Researcher: The target is the DNA repair protein homolog YozK from Bacillus subtilis.

Target sequence: MTDYSQFPRENILCVDMKSFYASVSAVAMGLNPLTCYLAVVGNTDRQGSVVLAASPALKKDFGIKTGSRLFEIPEDPRIYIVNPQMKLFIRVSTEITKLFYRFVPEKCVHTYSID

Starting binder: GRLILSFADGEISYLSVDDLISADDLKEQFKENINSPYYEPEDENPPVLLNIYVSIPVDDPDDKEEVIEIAAKIGKATIEFMQKLYEKYKKLNQ

Predicted complex (target, then binder):
């Protein structure tokens, strides 16, 4: 993990939503985000496309995680493979960031999203 | 998902929130997990597409109790948001 001994003395909380996109996608489809098998893949038409997010159960039971390739996902009818819904993802991320402002000043909150 | 709390003195506490536990449990888990020597990396490959970092403002940076209390409140709010999102979509699909 990051070594903060060389930075100003601060207390930092990192909220790591590694399955964030998978959870949002599962909820939008009416699936249980904790138990379903779901992968968000950048382009479902390309077998070399990267898994952007995997549900917790998919990681646990099939070993598919962020950075896996579409061709590594078994042909199992229980597994949902979806494209990213970026407008929905950004909206949810914005809502979560606003919740944090209830507890700390806005300057204390930093959001990093890749797209 | 995980909550990772890095204290001003360099100690680290983290916990998984996949089970959507309560805020009271979060305080105890943060305390119990300080400097846990083992953690399984989830992301050996491309970085997580969303991380939110919060600089926790406290008058005494060594006051771990206050730091944990604020961190637990933020963690609780995150868990409750995800729970509400799930319940909303679950109702729409039933």
């Amino acid at each position: 993990m990051t070594d903060y001994s060389q930075f100003p003395r601060e207390n930092i909380l990192c909220v790591d939503m590694k399955s964030f996109y998978a959870s949002v996608s599962a909820v939008a489809m009416g699936l249980n985000p904790l138990t379903c098998y779901l992968a968000v893949v950048g382009n479902t038409d390309r077998q070399g496309s990267v898994v952007l997010a995997a549900s917790p159960a998919l990681k646990k039971d099939f070993g598919i995680k962020t950075g896996s390739r579409l061709f590594e996902i078994p042909e199992d009818p229980r597994i949902y493979i979806v494209n990213p819904q970026m407008k929905l993802f950004i909206r949810v991320s914005t809502e979560i960031t606003k919740l944090f402002y209830r507890f700390v000043p806005e300057k204390c909150v930093h959001t990093y999203s890749i797209d | 998902g995980r909550l990772i709390l890095s204290f001003a003195d360099g100690e680290i506490s983290y916990l998984s929130v996949d089970d959507l536990i309560s805020a009271d449990d979060l305080k105890e888990q943060f305390k119990e997990n300080i400097n846990s020597p083992y953690y399984e990396p989830e992301d050996e490959n491309p970085p997580v597409l969303l991380n939110i970092y919060v600089s926790i403002p406290v008058d005494d940076p060594d006051d771990k109790e206050e730091v944990i209390e604020i961190a637990a409140k933020i963690g609780k709010a995150t868990i409750e948001f995800m729970q509400k999102l799930y319940e909303k979509y679950k109702k729409l699909n039933q």

Modeller: Every structure and binding outcome here is a prediction, not a measurement.

Researcher: The first candidate is F7→L + S55→K. Binder F7 grazes target E10 and N11, while S55 hydrogen-bonds to target E10 and C108. What happens?

Modeller: Predicted affinity is essentially unchanged, so the starting design stays. L7 remains peripheral. K55 loses the E10 bond but keeps backbone pairing with C108, which may matter more.

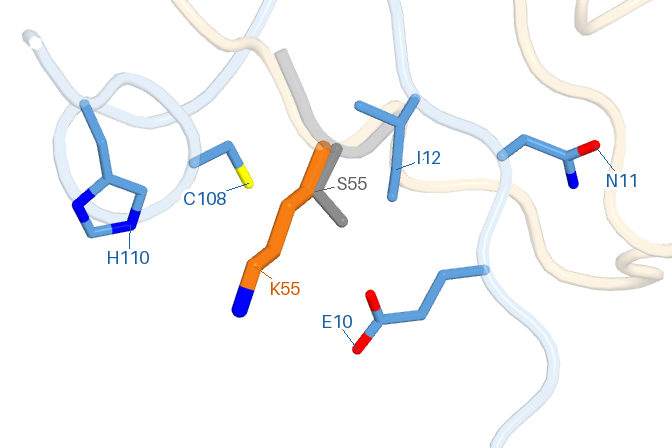
Binder S55→K near target E10, C108 and H110, with the old side chain gray, the new one orange and target residues blue. Throughout, dashed lines are the polar contacts of just the one model drawn; the description keeps to bonds found in a majority of the models.

Researcher: And A8→P + V67→A? A8 lies against target R9 and hydrogen-bonds to E10 and N11; binder V67 also touches N11.

Modeller: Predicted binding holds level, and neither is kept. Proline, lacking an amide hydrogen, gives up those bonds but touches the same residues. A67 still reaches N11.

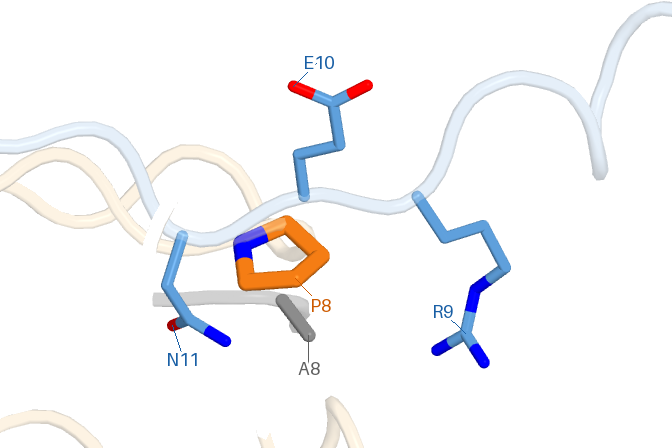
Binder A8→P beside target R9, E10 and N11.

Researcher: What about N45→S + V48→G? In this binder loop, N45 brushes target T66 and G67, and V48 rests against target K18.

Modeller: Predicted affinity increases slightly, making this the best design so far. S45 has no lasting contact, while G48 forms backbone hydrogen bonds with target F20 and Y21. Glycine's flexibility may let the loop settle differently, though neither mutation is isolated.

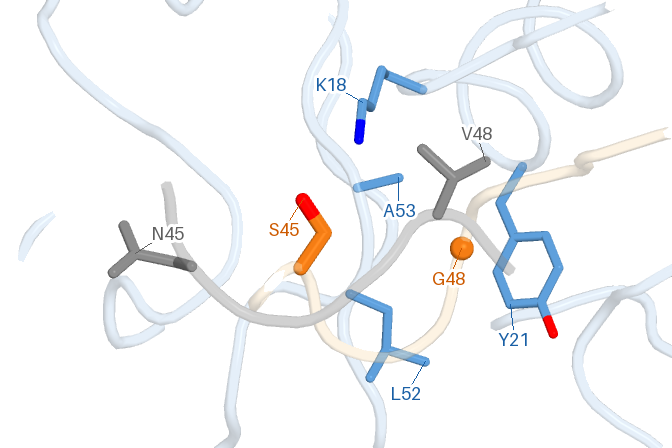
Binder N45→S + V48→G near target K18, Y21, L52 and A53, with the old binder overlaid on the new pose.

Researcher: Next is S6→K + L49→N. S6 pairs with target I12's backbone, and L49 touches target K18.

Modeller: The pair is predicted to improve binding slightly, and both carry forward. Those contacts persist, and N49 adds a hydrogen bond to target S19's backbone. A polar amide may suit that spot better than leucine, although K6 could contribute.

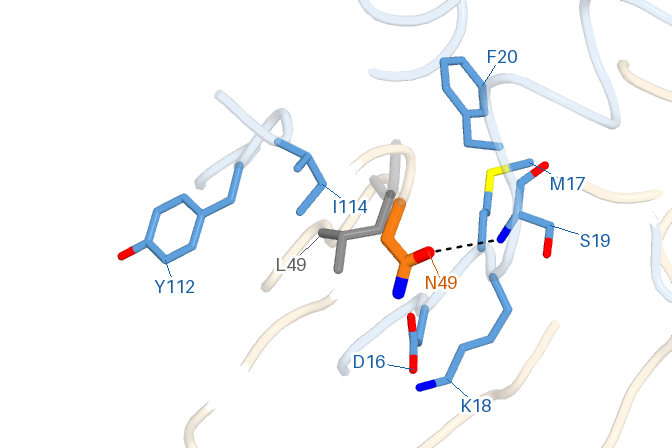
Binder L49→N near target K18, S19 and F20.

Researcher: How about P47→K + Y53→F? P47 touches target L52 and T66; Y53 lies against target C14 and Y112 and pairs with H110's backbone.

Modeller: There is no appreciable predicted change, so neither is adopted. K47 only skims the target. F53 preserves tyrosine's contacts, suggesting the hydroxyl is dispensable.

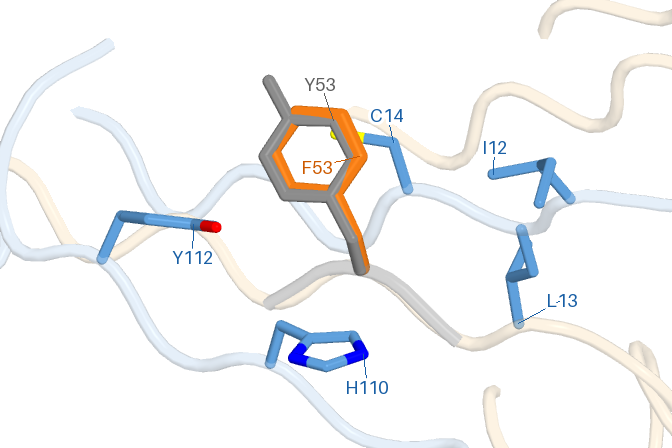
Binder Y53→F beside target C14, H110 and Y112.

Researcher: And A8→H + P46→Y? A8 sits along target R9 to N11, and P46 meets target T66.

Modeller: Predicted affinity roughly matches the best design so far, which stands. H8 keeps the backbone bonds and broadens its contact, while Y46 still meets T66. Losses elsewhere, including binder D62's salt bridge to R9, may offset any gain.

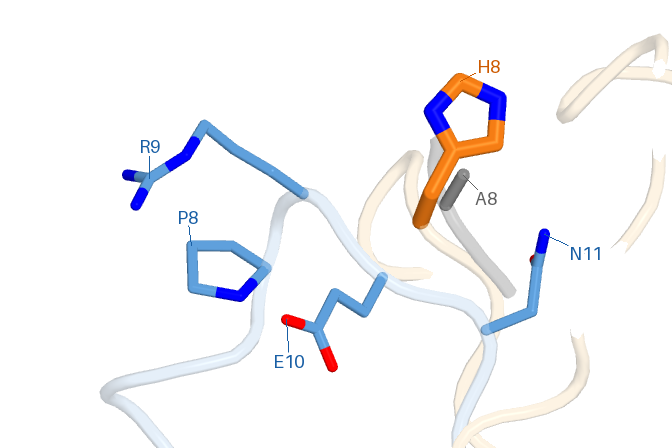
Binder A8→H along target P8 to N11.

Researcher: What of P47→E + Y53→F, replacing the proline against target L52 and T66 and the tyrosine against target C14 and Y112?

Modeller: Modelled binding is about the same, and nothing is kept. E47 touches target I114 instead, while F53 retains its contacts and adds target T2. The loop seems able to rearrange at little cost.

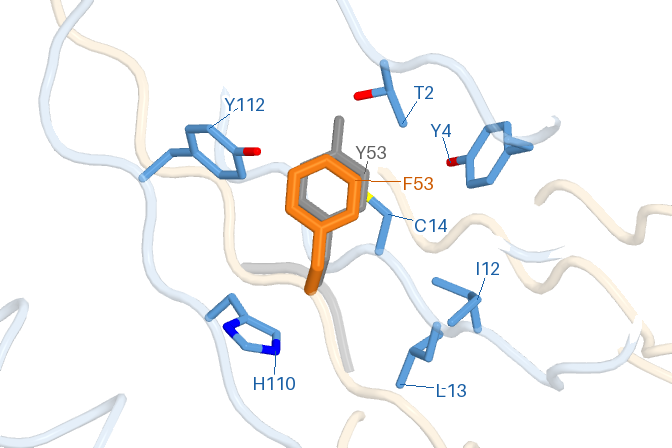
Binder Y53→F near target T2, C14 and Y112.

Researcher: Next, L5→M + P46→F. L5, on the binder's first strand, contacts target L13; P46 contacts target T66.

Modeller: Predicted affinity decreases slightly, so both are dropped. M5 spreads across target N11 to L13, and F46 stays on T66. Binder S55 and I56 lose packing against target C108 and N11, respectively, so the neighbouring strand may be disturbed.

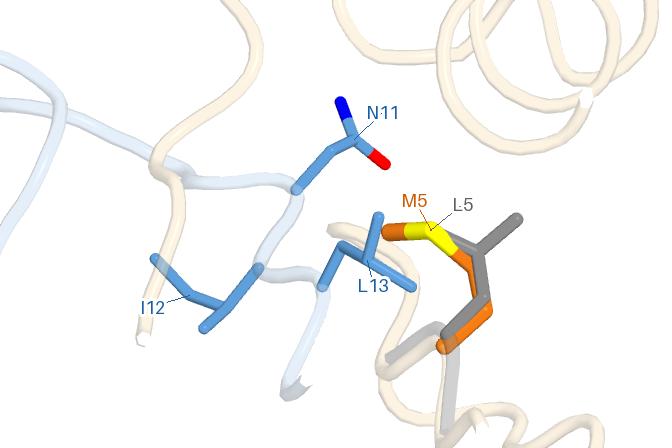
Binder L5→M beside target N11, I12 and L13.

Researcher: What does A8→R + F81→R do? A8 bonds to target E10 and N11, while F81, on a binder helix, lies against target V92, E95, I96 and L99.

Modeller: It is predicted to impair binding and is set aside. R8 loses backbone pairing with E10. R81 gains a salt bridge to E95 but leaves V92 and I96. A charged group probably suits this largely hydrophobic patch poorly, though either mutation could be responsible.

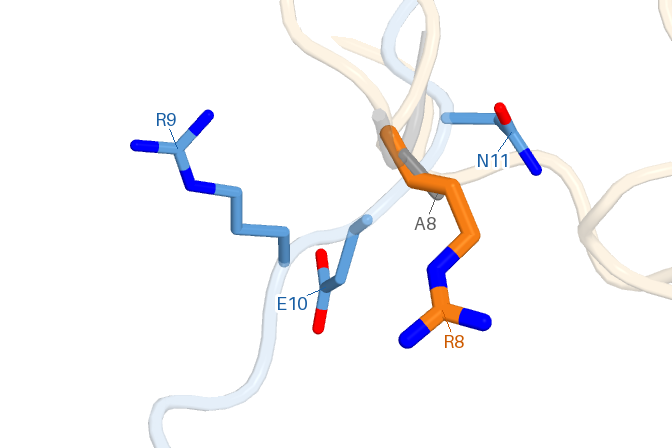
Binder A8→R beside target R9, E10 and N11.

Researcher: And A8→P + P47→V? A8 has those same backbone bonds, and P47 touches target L52 and T66.

Modeller: Predicted affinity decreases, and neither carries forward. V47 keeps its neighbours, but binder P8 loses the hydrogen bonds and binder I52 parts from target I96. Those losses were tolerated in the earlier A8→P candidate, so the contacts don't fully explain this.

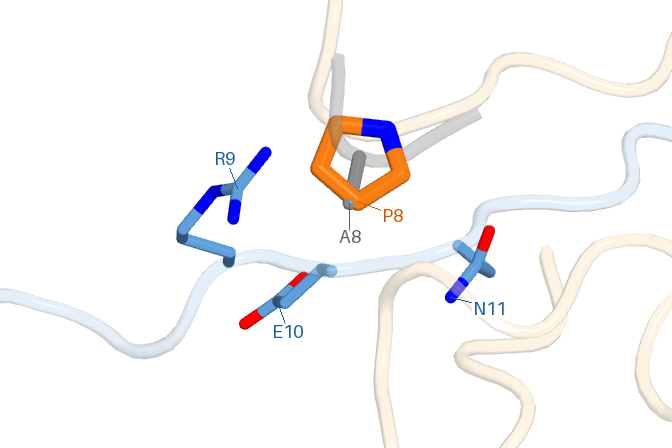
Binder A8→P against target R9, E10 and N11.

Researcher: How about K6→R + Y89→K? K6 pairs with target I12; Y89 covers target V27 and A28 and hydrogen-bonds to R91.

Modeller: Predicted affinity probably decreases, so the best design so far remains. R6 keeps the pairing, but K89 retains only A28. Losing the aromatic ring's coverage is a plausible cost.

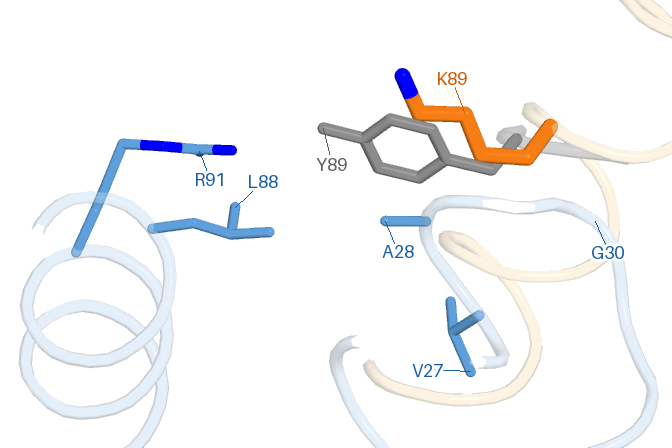
Binder Y89→K near target V27, A28 and R91.

Researcher: Next is I4→L + N51→K. These strand residues pair with target C14 and Y112, respectively.

Modeller: Predicted binding barely moves, and neither is retained. Both pairings survive, and K51 also touches target D16. Backbone bonds presumably depend little on these side chains.

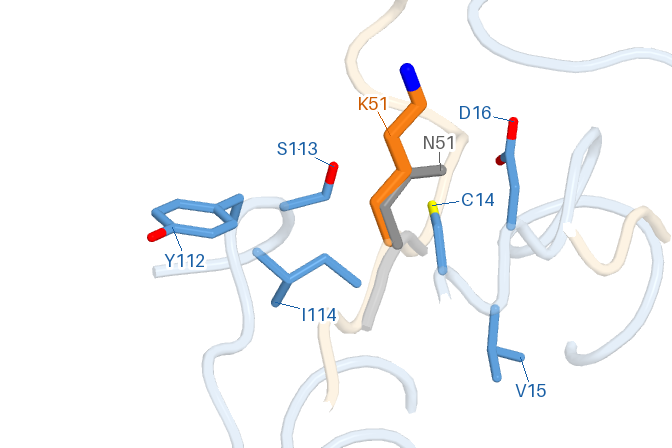
Binder N51→K near target C14, D16 and Y112.

Researcher: And P46→K + Y53→F? P46 meets target T66, and Y53 rests on target C14 and Y112.

Modeller: The pair leaves predicted affinity about level and is not kept. K46 still meets T66. F53 additionally reaches target T2 and Y4, apparently to little effect.

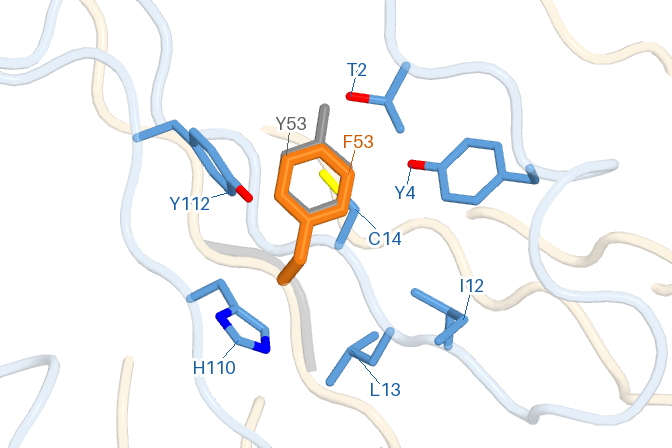
Binder Y53→F near target T2, Y4, C14 and Y112.

Researcher: What about G1→M + S55→D? G1 hardly reaches target D16 to K18; S55 touches target C108 and pairs with its backbone.

Modeller: Predicted affinity increases, and this becomes the best design so far. M1 nestles against target V15 and M17. D55 keeps C108 and hydrogen-bonds to target H110, despite the like charge of target E10 nearby. Added hydrophobic burial, the new bond or both may explain the gain.

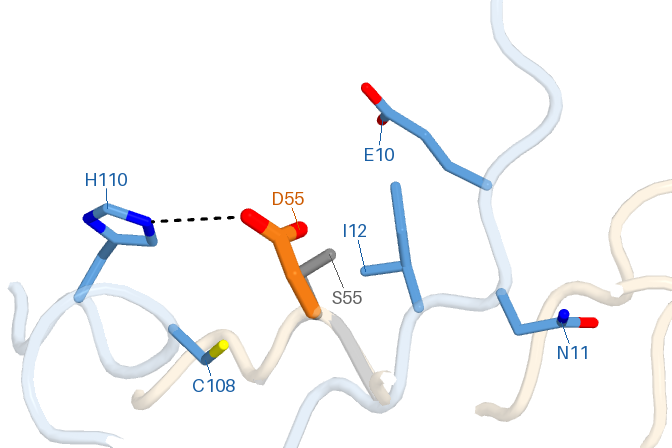
Binder S55→D near target E10, C108 and H110.

Researcher: How does P47→E + Y53→F fare on this background? P47 now touches target T66, and Y53 still meets target C14 and Y112.

Modeller: It is predicted to be roughly neutral, so the design stays. E47 makes only glancing contact and F53 matches tyrosine, again suggesting that neither the proline nor the hydroxyl is essential.

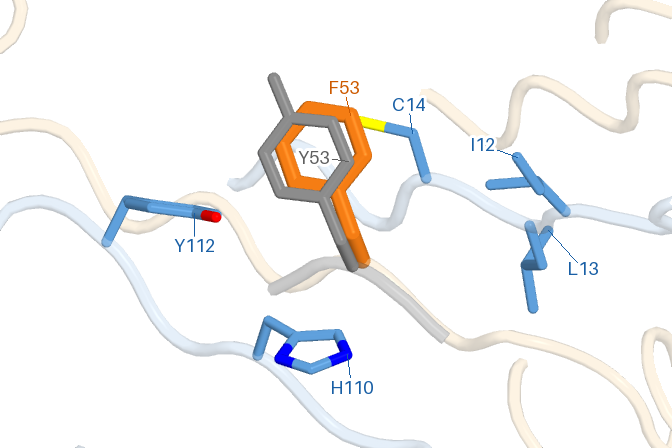
Binder Y53→F against target C14, H110 and Y112.

Researcher: And I4→L + Q83→K? I4 pairs with target C14, while Q83 has no persistent target contact.

Modeller: Computed affinity stays much the same, and neither is adopted. L4 keeps the pairing and K83 remains uninvolved, which probably explains the indifference.

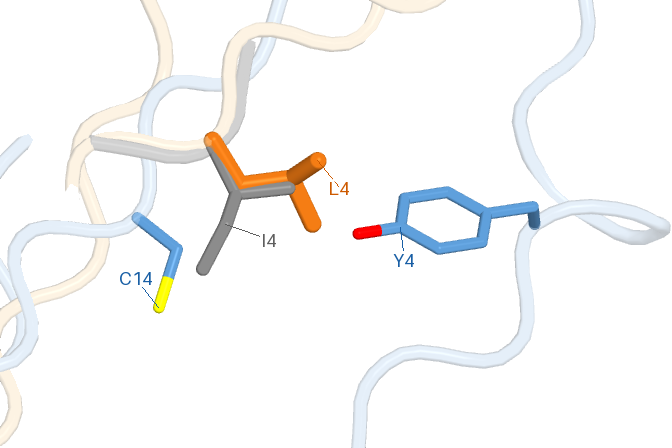
Binder I4→L beside target Y4 and C14.

Researcher: What of G48→V + L85→R? G48 bonds to the backbone of target F20 and Y21; L85 touches target V27 and V92.

Modeller: Predicted binding is about equal, and neither is kept. R85 holds the same contacts, perhaps through its aliphatic stem. V48 loses the backbone bonds, and binder N49 loses its bond to target S19. The contacts don't explain why this is tolerated, which cautions against crediting glycine alone earlier.

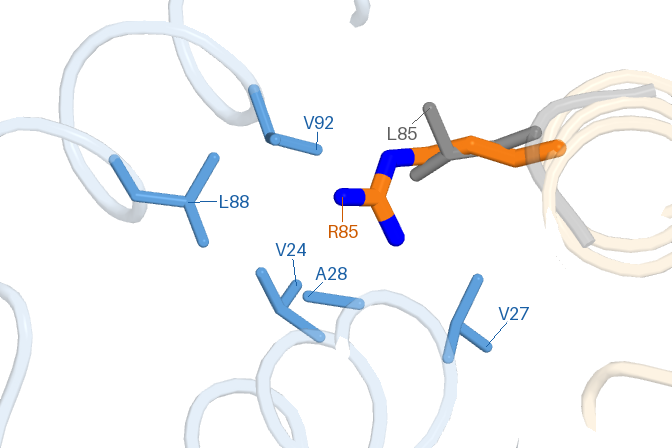
Binder L85→R near target V27, L88 and V92.

Researcher: Which design is best overall?

Modeller: The one carrying G1→M + S6→K + N45→S + V48→G + L49→N + S55→D. Its predicted binding is far better than the start's, with a confidently modelled interface.

Final binder: MRLILKFADGEISYLSVDDLISADDLKEQFKENINSPYYEPEDESPPGNLNIYVDIPVDDPDDKEEVIEIAAKIGKATIEFMQKLYEKYKKLNQ

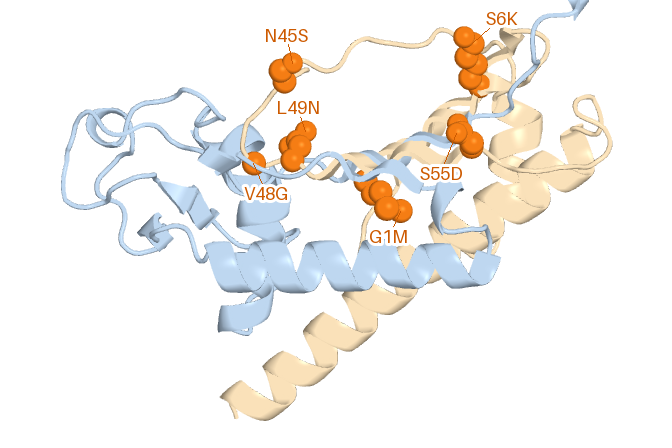
The final complex, with the target pale blue, the binder pale orange and side chains that differ from the start as orange spheres.

Researcher: What does this target want from a binder?

Modeller: The predictions favor strand pairing. Binder positions 2, 4 and 6 pair with target D16, C14 and I12, while binder 50 to 55 run between target L13 to M17 and C108 to Y112. Hydrophobic binder residues I52, V54, I74 and F81 cover the target surface around I96, F100 and F103, and binder R2, D43 and D62 form salt bridges with target D16, K18 and R9.

The favored binder changes come in pairs: hydrophobic M1 with acidic D55, basic K6 with polar N49, and small S45 with flexible G48. Position 53 accepts either phenylalanine or tyrosine, while substitutions at 46 and 47 bring no predicted gain.

The predictions lean toward keeping aromatic rings at binder 81 and 89, leucine at 5 and the backbone bonds at 8. They caution against trading those rings for charged side chains, though that evidence also comes from paired mutations.